# Designing a nanobody against a phage head-tail connector protein

The target is a phage gp6-like head-tail connector protein from Hyphomicrobiales, possibly a single domain of it. The binding site is mostly helical, with adjoining loops, and mixes hydrophobic side chains with polar and charged ones.

Target sequence: MALVTVDQVNLALRLELVDADERIPDIELKISQAEDAVIDYLKKPDHGWDQTTVPGRVSAAILLVIQSLLDVADTGGLLPGLGSGDPKNPVVALLYRLRDPAIA

Starting nanobody (VHH) sequence: QVQLQESGGGLVQAGGSLRLSCAASGSDFFIFIMGWYRQAPGKEREFVATITFFGGTNYADSVKGRFTISRDNAKNTVYLQMNSLKPEDTAVYYCAVYALNLDSGFTLKDYWGQGTQVTVSS

Computed backbone of the complex, before any changes:
């Protein structure tokens, strides 16, 4: 289920996509990967959200994960650190209050 | 609301250096991209440099090798180190951030500073 769109990714990350841009299939894959990782972190597989009902902090976290996956300077600390619940991880900081308390 | 405070502009001789700073403040936002743009008199505003949250940088060809952008995510502050300055670098330099409002639905906006003058004398 898509919680963010390619257009939102394009705008948020200033990708300057053109019509039928060859990067779009890769971006779609990264959206799916980021959504899965964030939803797994939240422990909400049955969240019921769509693009209009998804909380703003969830959208921001998904976009940040996508930025991490696209950024050549990020040598890959964001997703592994997410599972550890490290408070310095910016995704953890965005989502802390939304996470299922049973994990805490 | 994001508010931007720029500093570090001024007058410098050709070959000299300046360091610009821009601090973003406000509540309930997340900054994905920070950057610098400049506008010389009678010209269109032009891209100088951007930096992503993770440190990925992009530079205009005219400044590569001379300018270095950096950011401090803890302070929501972006810097521009300008070395080997030339008279053609004379412009008003604008800080820009691209941020998502965390308080309500998907609201993503550009925020701009008021600009700081950089003048390079020959």

Numbering is sequential along each chain and follows no antibody scheme. All structures and binding effects here are model predictions, so experiments might disagree.

At the start, the binder's CDR1 lies against target Leu13, Arg14 and the helix bearing Ala60 and Leu64. CDR2 sits further along that helix, toward Asp71, while CDR3 reaches target Gln8, Ala12 and Arg57. Each design adds one mutation to the best design so far, the incumbent, and is compared with it.

## 1. Y98N in CDR3

Y98N is expected to enhance affinity and becomes the incumbent. Binder Tyr98 rests against target Leu11, Ala12 and Arg14, whereas Asn98 touches Ala12 and hydrogen bonds to the backbone of Leu11 and Ala12. A short amide probably suits the exposed backbone at this helix end. Binder Ser104 also gains a backbone hydrogen bond with target Gly56.

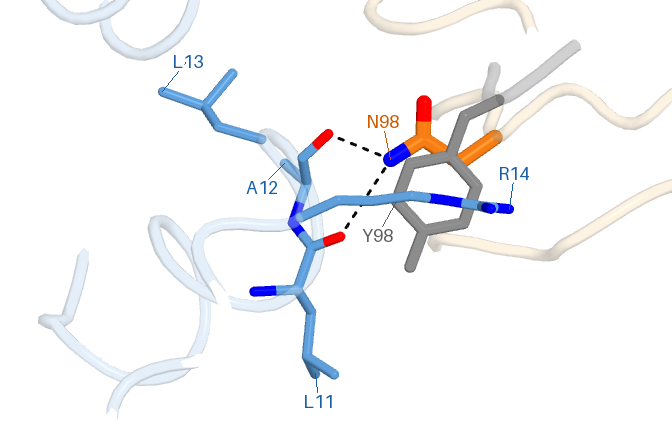
Y98N beside target Leu11, Ala12, Leu13 and Arg14, with the old side chain gray, the new one orange and the target blue. These views use one predicted model apiece and draw its polar contacts as dashes; the text follows the consensus of the predictions, so the two can differ.

## 2. L102D in CDR3

With L102D, the nanobody is predicted to bind much more weakly, and the incumbent stays. Binder Leu102 packs against target Arg57 and Leu94 and shares a backbone hydrogen bond with Arg57. The mutant has no reliable modelled placement. Although aspartate could in principle pair with arginine, this spot seems to need a nonpolar side chain.

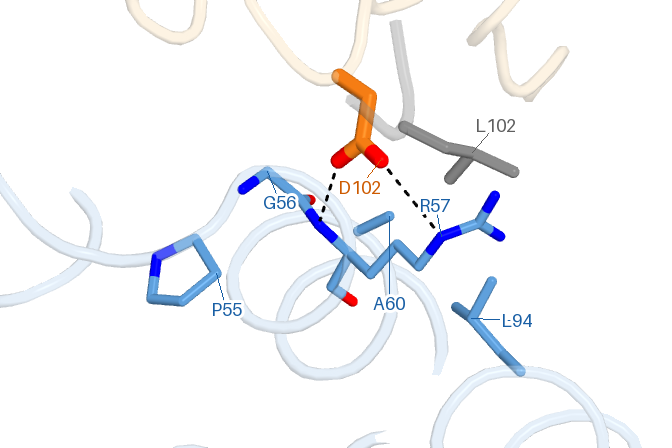
L102D among target Gly56, Arg57, Ala60 and Leu94.

## 3. G105P in CDR3

G105P is expected to be a stronger binder and is carried forward. Binder Gly105 only grazes target Val54, while Pro105 settles against target Thr52. Proline adds a compact contact surface and may also steady the loop. The gain comes despite binder Phe54 losing contact with target Asp74.

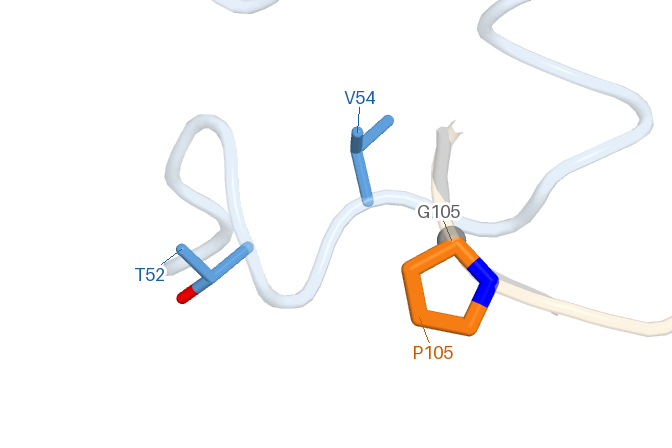
G105P next to target Thr52 and Val54.

## 4. L100F in CDR3

L100F leaves predicted affinity about the same and is not kept. Binder Leu100 covers target Ser59 and Ala60, and the larger ring extends that coverage to Gly56 and Leu63. There appears to be room here, but filling it brings no clear benefit.

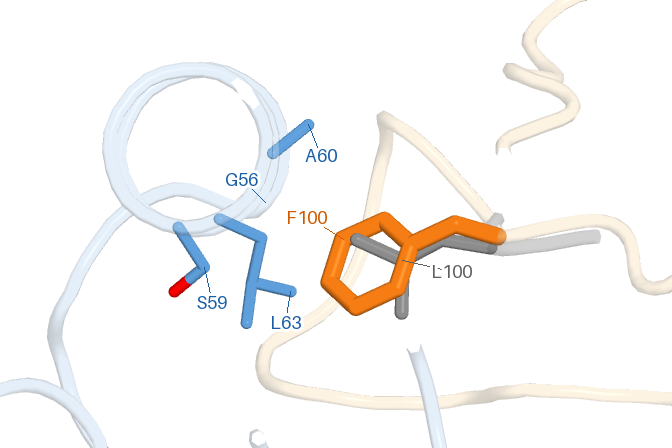
L100F facing target Gly56, Ser59, Ala60 and Leu63.

## 5. I33V in CDR1

Little change in affinity is expected from I33V, so Ile33 stays. Both side chains touch target Leu13 and Arg14, and in the mutant binder Phe32 also reaches target Ala12. The extra carbon of isoleucine seems dispensable.

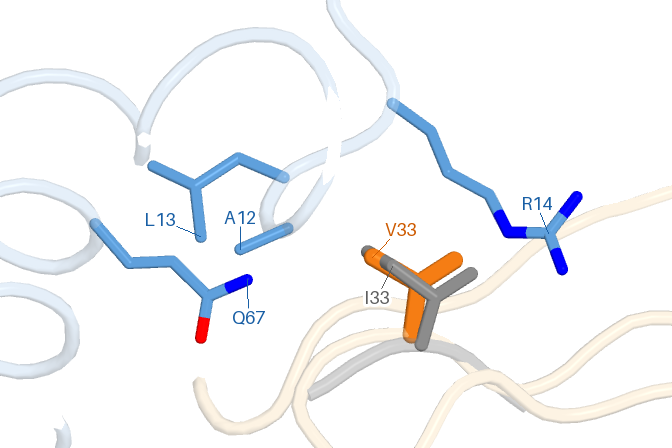
I33V near target Ala12, Leu13, Arg14 and Gln67.

## 6. P105I in CDR3

P105I is expected to reduce affinity and is set aside. Where binder Pro105 sits against target Thr52, isoleucine merely brushes Thr52, Thr53 and Val54. This suggests that proline contributes through its shape or backbone restraint, which hydrophobic bulk does not replace.

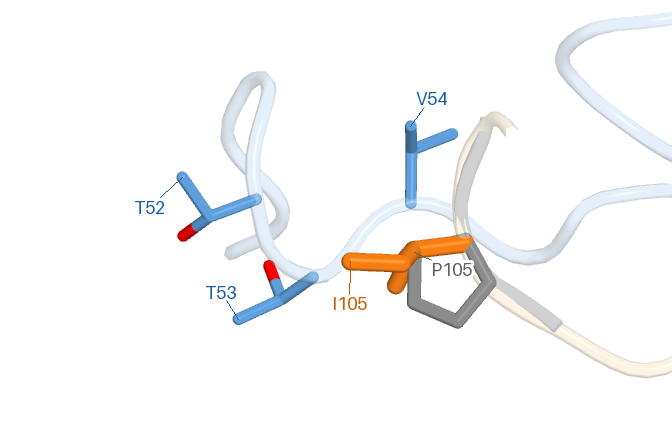
P105I alongside target Thr52, Thr53 and Val54.

## 7. L102P in CDR3

By the model, L102P is far less likely to bind, and the incumbent holds. Binder Leu102 lies on target Arg57 and Leu94, but the proline version cannot be placed with confidence. Proline has less reach, lacks a backbone NH and restricts the chain, any of which could upset this part of the loop.

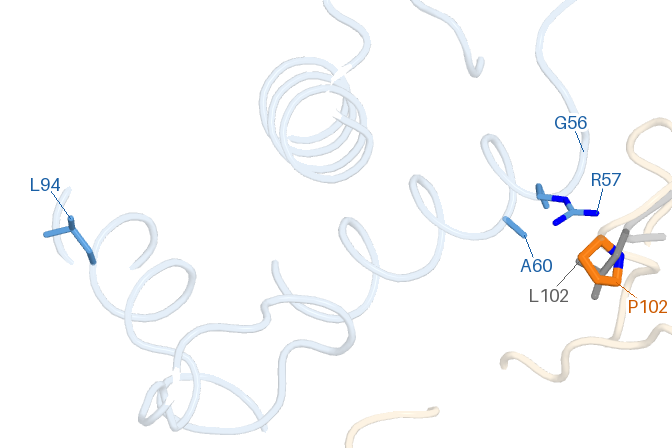
L102P with target Gly56, Arg57, Ala60 and Leu94.

## 8. N98Q in CDR3

N98Q is predicted to bind more weakly, so Asn98 remains. In the incumbent, binder Asn98 hydrogen bonds to the backbone of target Ala12. Glutamine bonds to the backbone of Leu11 instead, and binder Phe54 regains target Asp74. Since the amide group is the same, its length and placement are the likely difference.

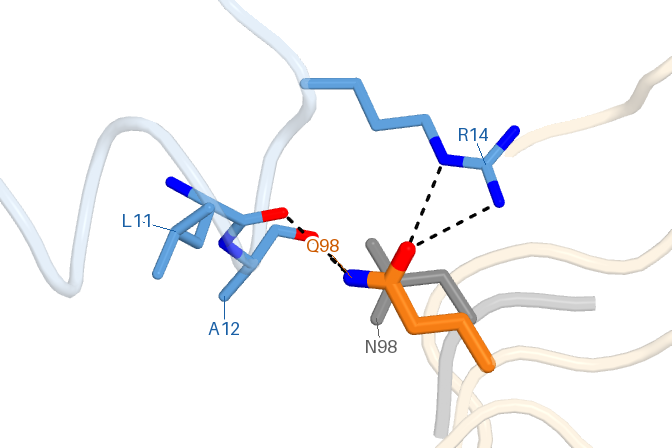
N98Q beside target Leu11, Ala12 and Arg14.

## 9. L102F in CDR3

L102F is predicted to bind about as well as the incumbent and does not replace it. Phenylalanine keeps leucine's contacts with target Arg57 and Leu94 and adds Gly56. Elsewhere, binder Phe106 gains target Ser59, binder Leu108 loses target Leu11, and binder Asn98 trades its hydrogen bond to target Ala12 for simple packing. Taken with aspartate and proline, this points to a need for a sizeable hydrophobic residue.

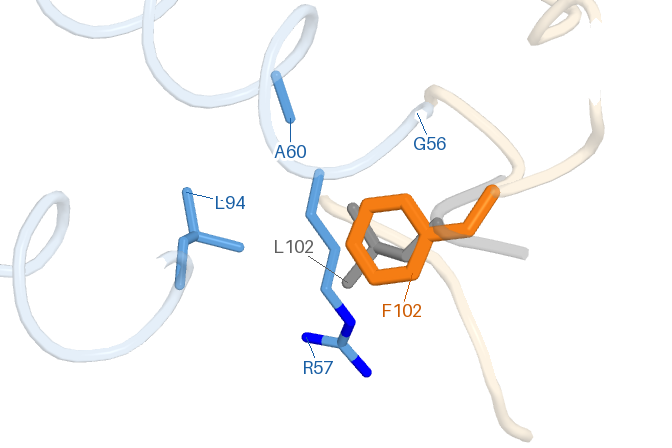
L102F among target Gly56, Arg57, Ala60 and Leu94.

## 10. P105R in CDR3

P105R is expected to hurt binding and is dropped. Arginine touches target Thr52, as proline does, and adds a hydrogen bond to its backbone. However, the binder's framework Tyr37 loses its hydrogen bond to target Arg14. As with isoleucine, giving up proline's restraint may cost more than the new side chain offers.

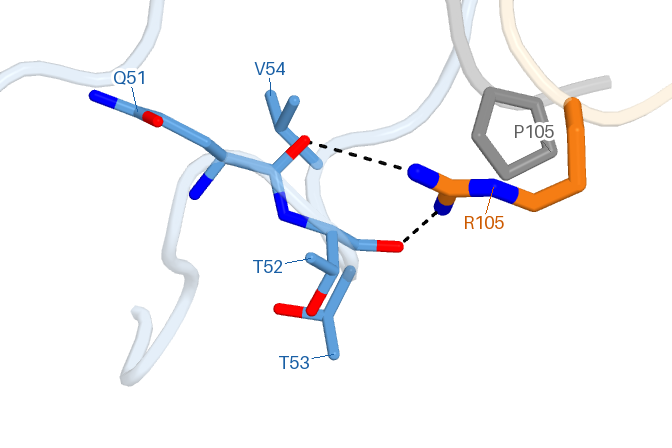
P105R along target Gln51, Thr52, Thr53 and Val54.

## 11. F53L in CDR2

The model makes F53L a weaker binder, and Phe53 is retained. The binder's ring spans target Leu64 and Pro90, while leucine reaches only Leu64. Aromatic rings often pack well against proline, so that lost contact is a plausible cause.

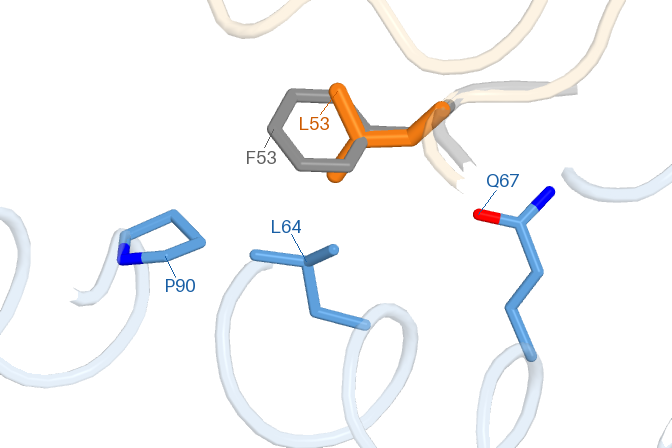
F53L near target Leu64, Gln67 and Pro90.

## 12. F53I in CDR2

F53I is expected to reduce affinity and is not adopted. Isoleucine also keeps target Leu64 and loses Pro90. Two differently branched side chains give the same result, which suggests that the reach or flat face of phenylalanine matters here.

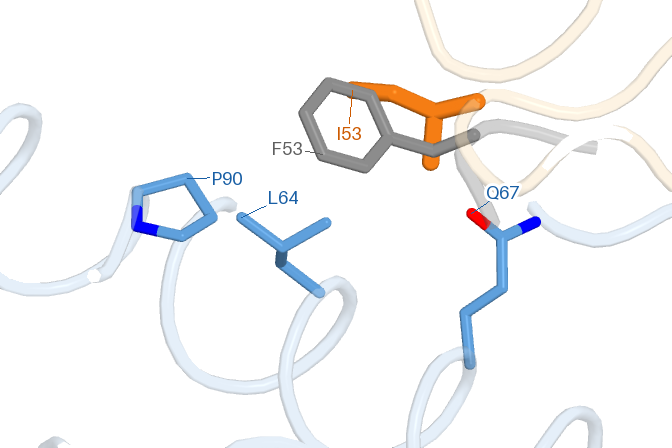
F53I facing target Leu64, Gln67 and Pro90.

## 13. F106K in CDR3

F106K is less likely to bind, by the model, and the incumbent stands. Binder Phe106 packs against target Gln8 and Leu63. Lysine leaves both and makes only glancing contact with target Gln51, Thr52, Val54 and Ser59, while binder Asn98 loses its bond to target Ala12. A flexible, charged chain seems a poor substitute for the ring.

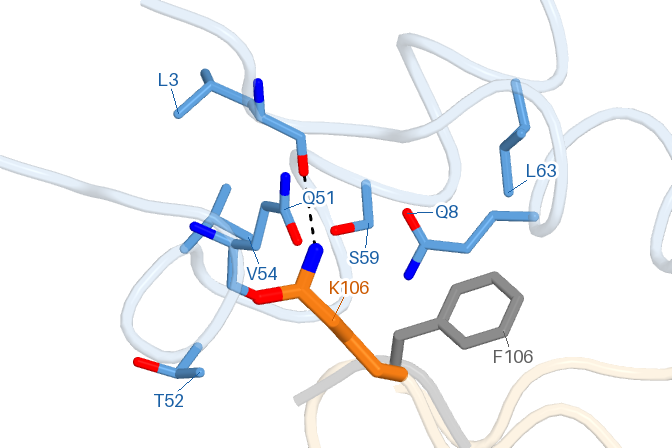
F106K amid target Gln8, Gln51, Thr52, Val54, Ser59 and Leu63.

## 14. T52A in CDR2

T52A makes no clear difference to predicted affinity and is not carried forward. The binder's Thr52 touches and hydrogen bonds to target Asp71, whereas alanine just skims target Gln67. Binder Phe32 gains target Ala12. Threonine's hydrogen bond may be worth little overall, perhaps because water can serve the aspartate about as well.

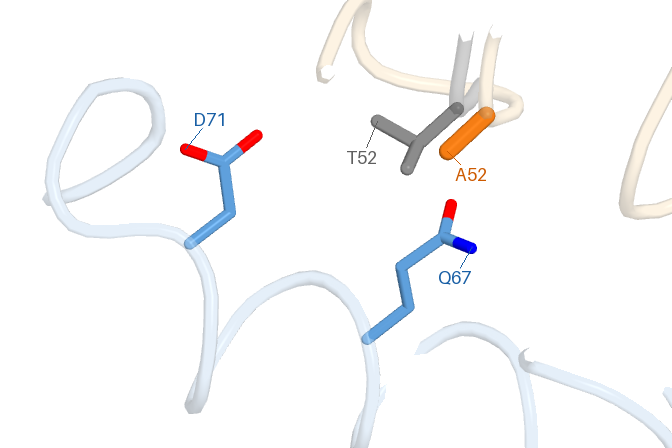
Binder mutation T52A beside target Gln67 and Asp71.

## 15. L100G in CDR3

A large drop in affinity is predicted for L100G, so Leu100 stays. Glycine gives up the packing on target Ser59 and Ala60 and makes no lasting contact of its own. Binder Phe106 picks up Ser59, but binder Phe32 loses target Leu13 and Asn98 loses its bond to target Ala12. Since phenylalanine is tolerated, the position probably needs bulk to cover the helix and support its neighbors.

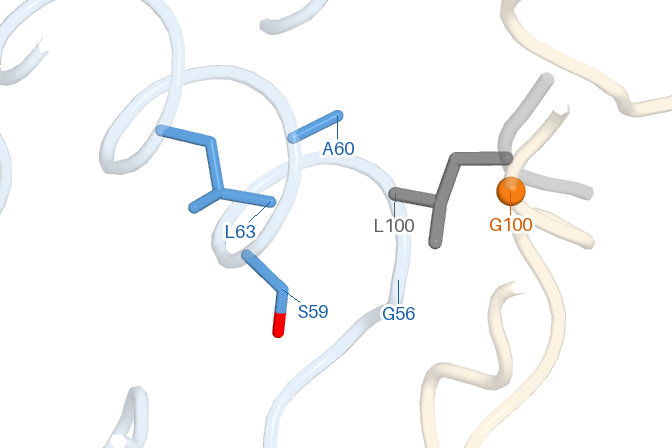
L100G opposite target Gly56, Ser59, Ala60 and Leu63.

## 16. F106H in CDR3

F106H is predicted to bind more weakly and is discarded. Histidine lies against target Val54 in place of Gln8 and Leu63. Binder Phe54 gains target Asp74, but binder Asp28 loses its salt bridge with target Arg57, and the bond from Asn98 to target Ala12 disappears. A smaller, more polar ring apparently cannot hold phenylalanine's place.

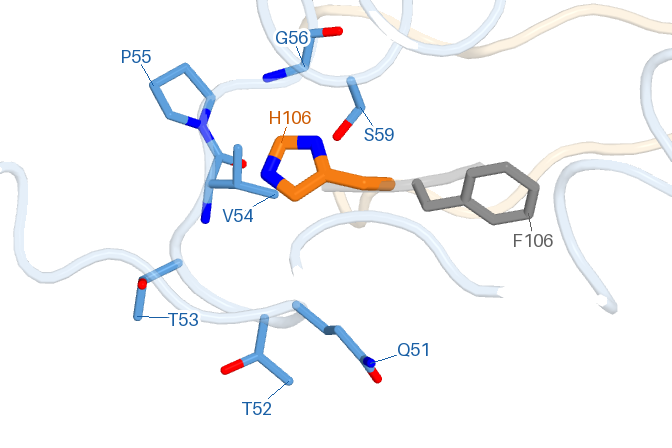
F106H near target Thr52, Val54, Gly56 and Ser59.

## 17. F106Q in CDR3

F106Q is expected to hurt binding, leaving the incumbent unchanged. Glutamine hydrogen bonds to the backbone of target Gln51 and abandons Gln8 and Leu63. Binder Phe32 and Phe54 gain target Ala12 and Asp74, respectively, yet Asn98 again loses its bond to Ala12. The pattern shared by these polar replacements suggests that Phe106 helps position the surrounding loop.

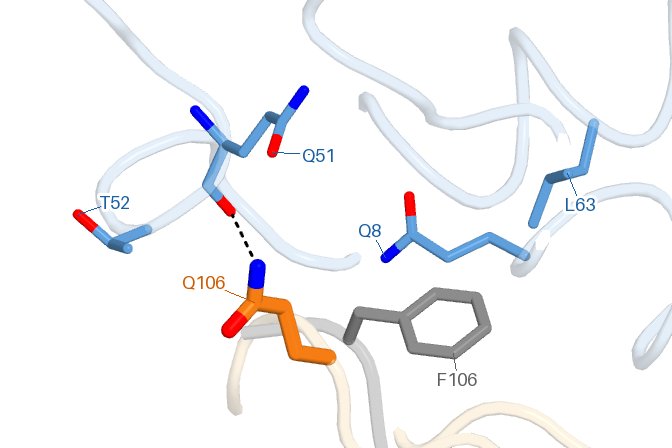
F106Q with target Gln8, Gln51, Thr52 and Leu63.

## 18. F30P in CDR1

F30P is expected to be a much weaker binder and is rejected. Binder Phe30 covers target Leu64 and Leu94, and without it the model finds no dependable arrangement of the complex. Loss of hydrophobic packing and distortion of CDR1 are both plausible, and this mutation cannot separate them.

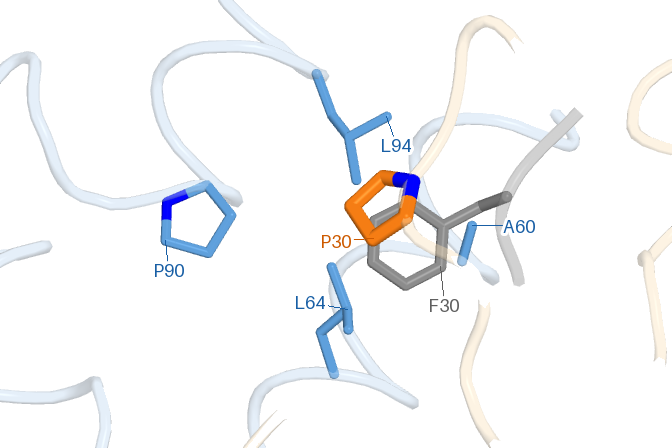
F30P among target Ala60, Leu64, Pro90 and Leu94.

## 19. T52N in CDR2

T52N is predicted to bind more tightly and becomes the incumbent. Like the binder's threonine, Asn52 hydrogen bonds to target Asp71, but its packing shifts from Asp71 to Gln67. Given that alanine matches threonine, the gain probably comes from a better placed amide that engages both target residues.

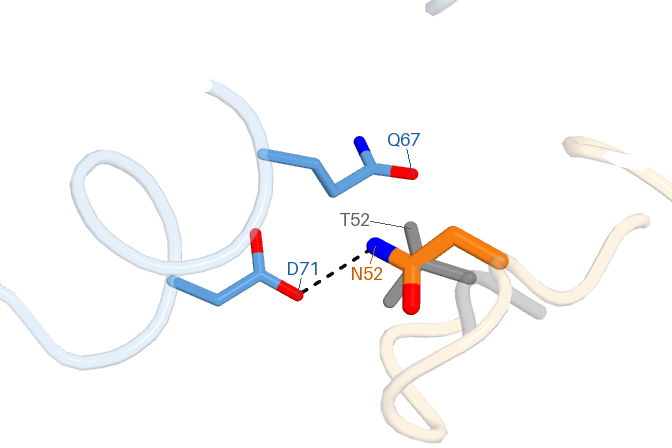
Binder mutation T52N next to target Gln67 and Asp71.

## What this target wants from a binder

The best design combines Y98N, G105P and T52N. It is predicted to bind much more tightly than the starting nanobody, although confidence in its modelled interface is only moderate.

Final sequence: QVQLQESGGGLVQAGGSLRLSCAASGSDFFIFIMGWYRQAPGKEREFVATINFFGGTNYADSVKGRFTISRDNAKNTVYLQMNSLKPEDTAVYYCAVNALNLDSPFTLKDYWGQGTQVTVSS

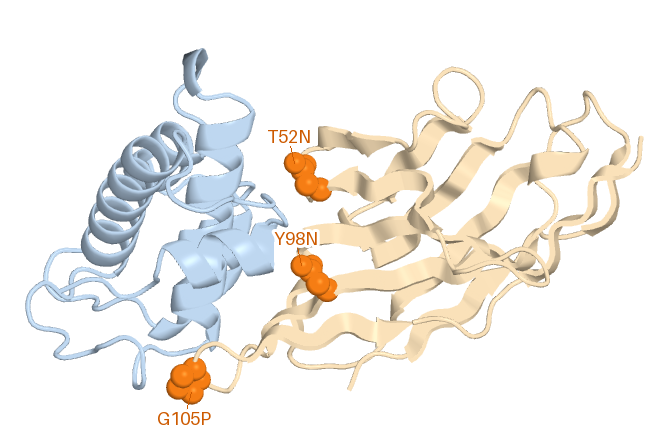
The final complex, with the target pale blue, the binder pale orange and the side chains that differ from the start as orange spheres.

The predictions favor sizeable hydrophobic side chains over the target's helices. Binder Phe30 covers target Leu64 and Leu94, Phe53 bridges Leu64 and Pro90, and Phe106 meets Gln8 and Leu63. Leucine or phenylalanine serves at binder position 100, over target Ser59 and Ala60, and at 102, against target Arg57 and Leu94. Isoleucine or valine suffices at binder position 33.

Around this core, the model prefers compact residues that fit closely: binder Asn98 at the backbone of target Ala12, Asn52 at target Gln67 and Asp71, and Pro105 against target Thr52 and Thr53. Binder Phe32, Phe54 and Leu108 add packing, and Tyr37 and Asp110 engage target Arg14, but no mutation tests these positions.

The predictions argue against proline at binder position 30 or 102, aspartate at 102 and, just as strongly, glycine at 100. They also disfavor polar residues at 106, leucine or isoleucine at 53, glutamine or tyrosine in place of Asn98, and glycine, isoleucine or arginine in place of Pro105. An extra contact or hydrogen bond does not by itself improve predicted binding, so judge each mutation by what happens across the whole interface.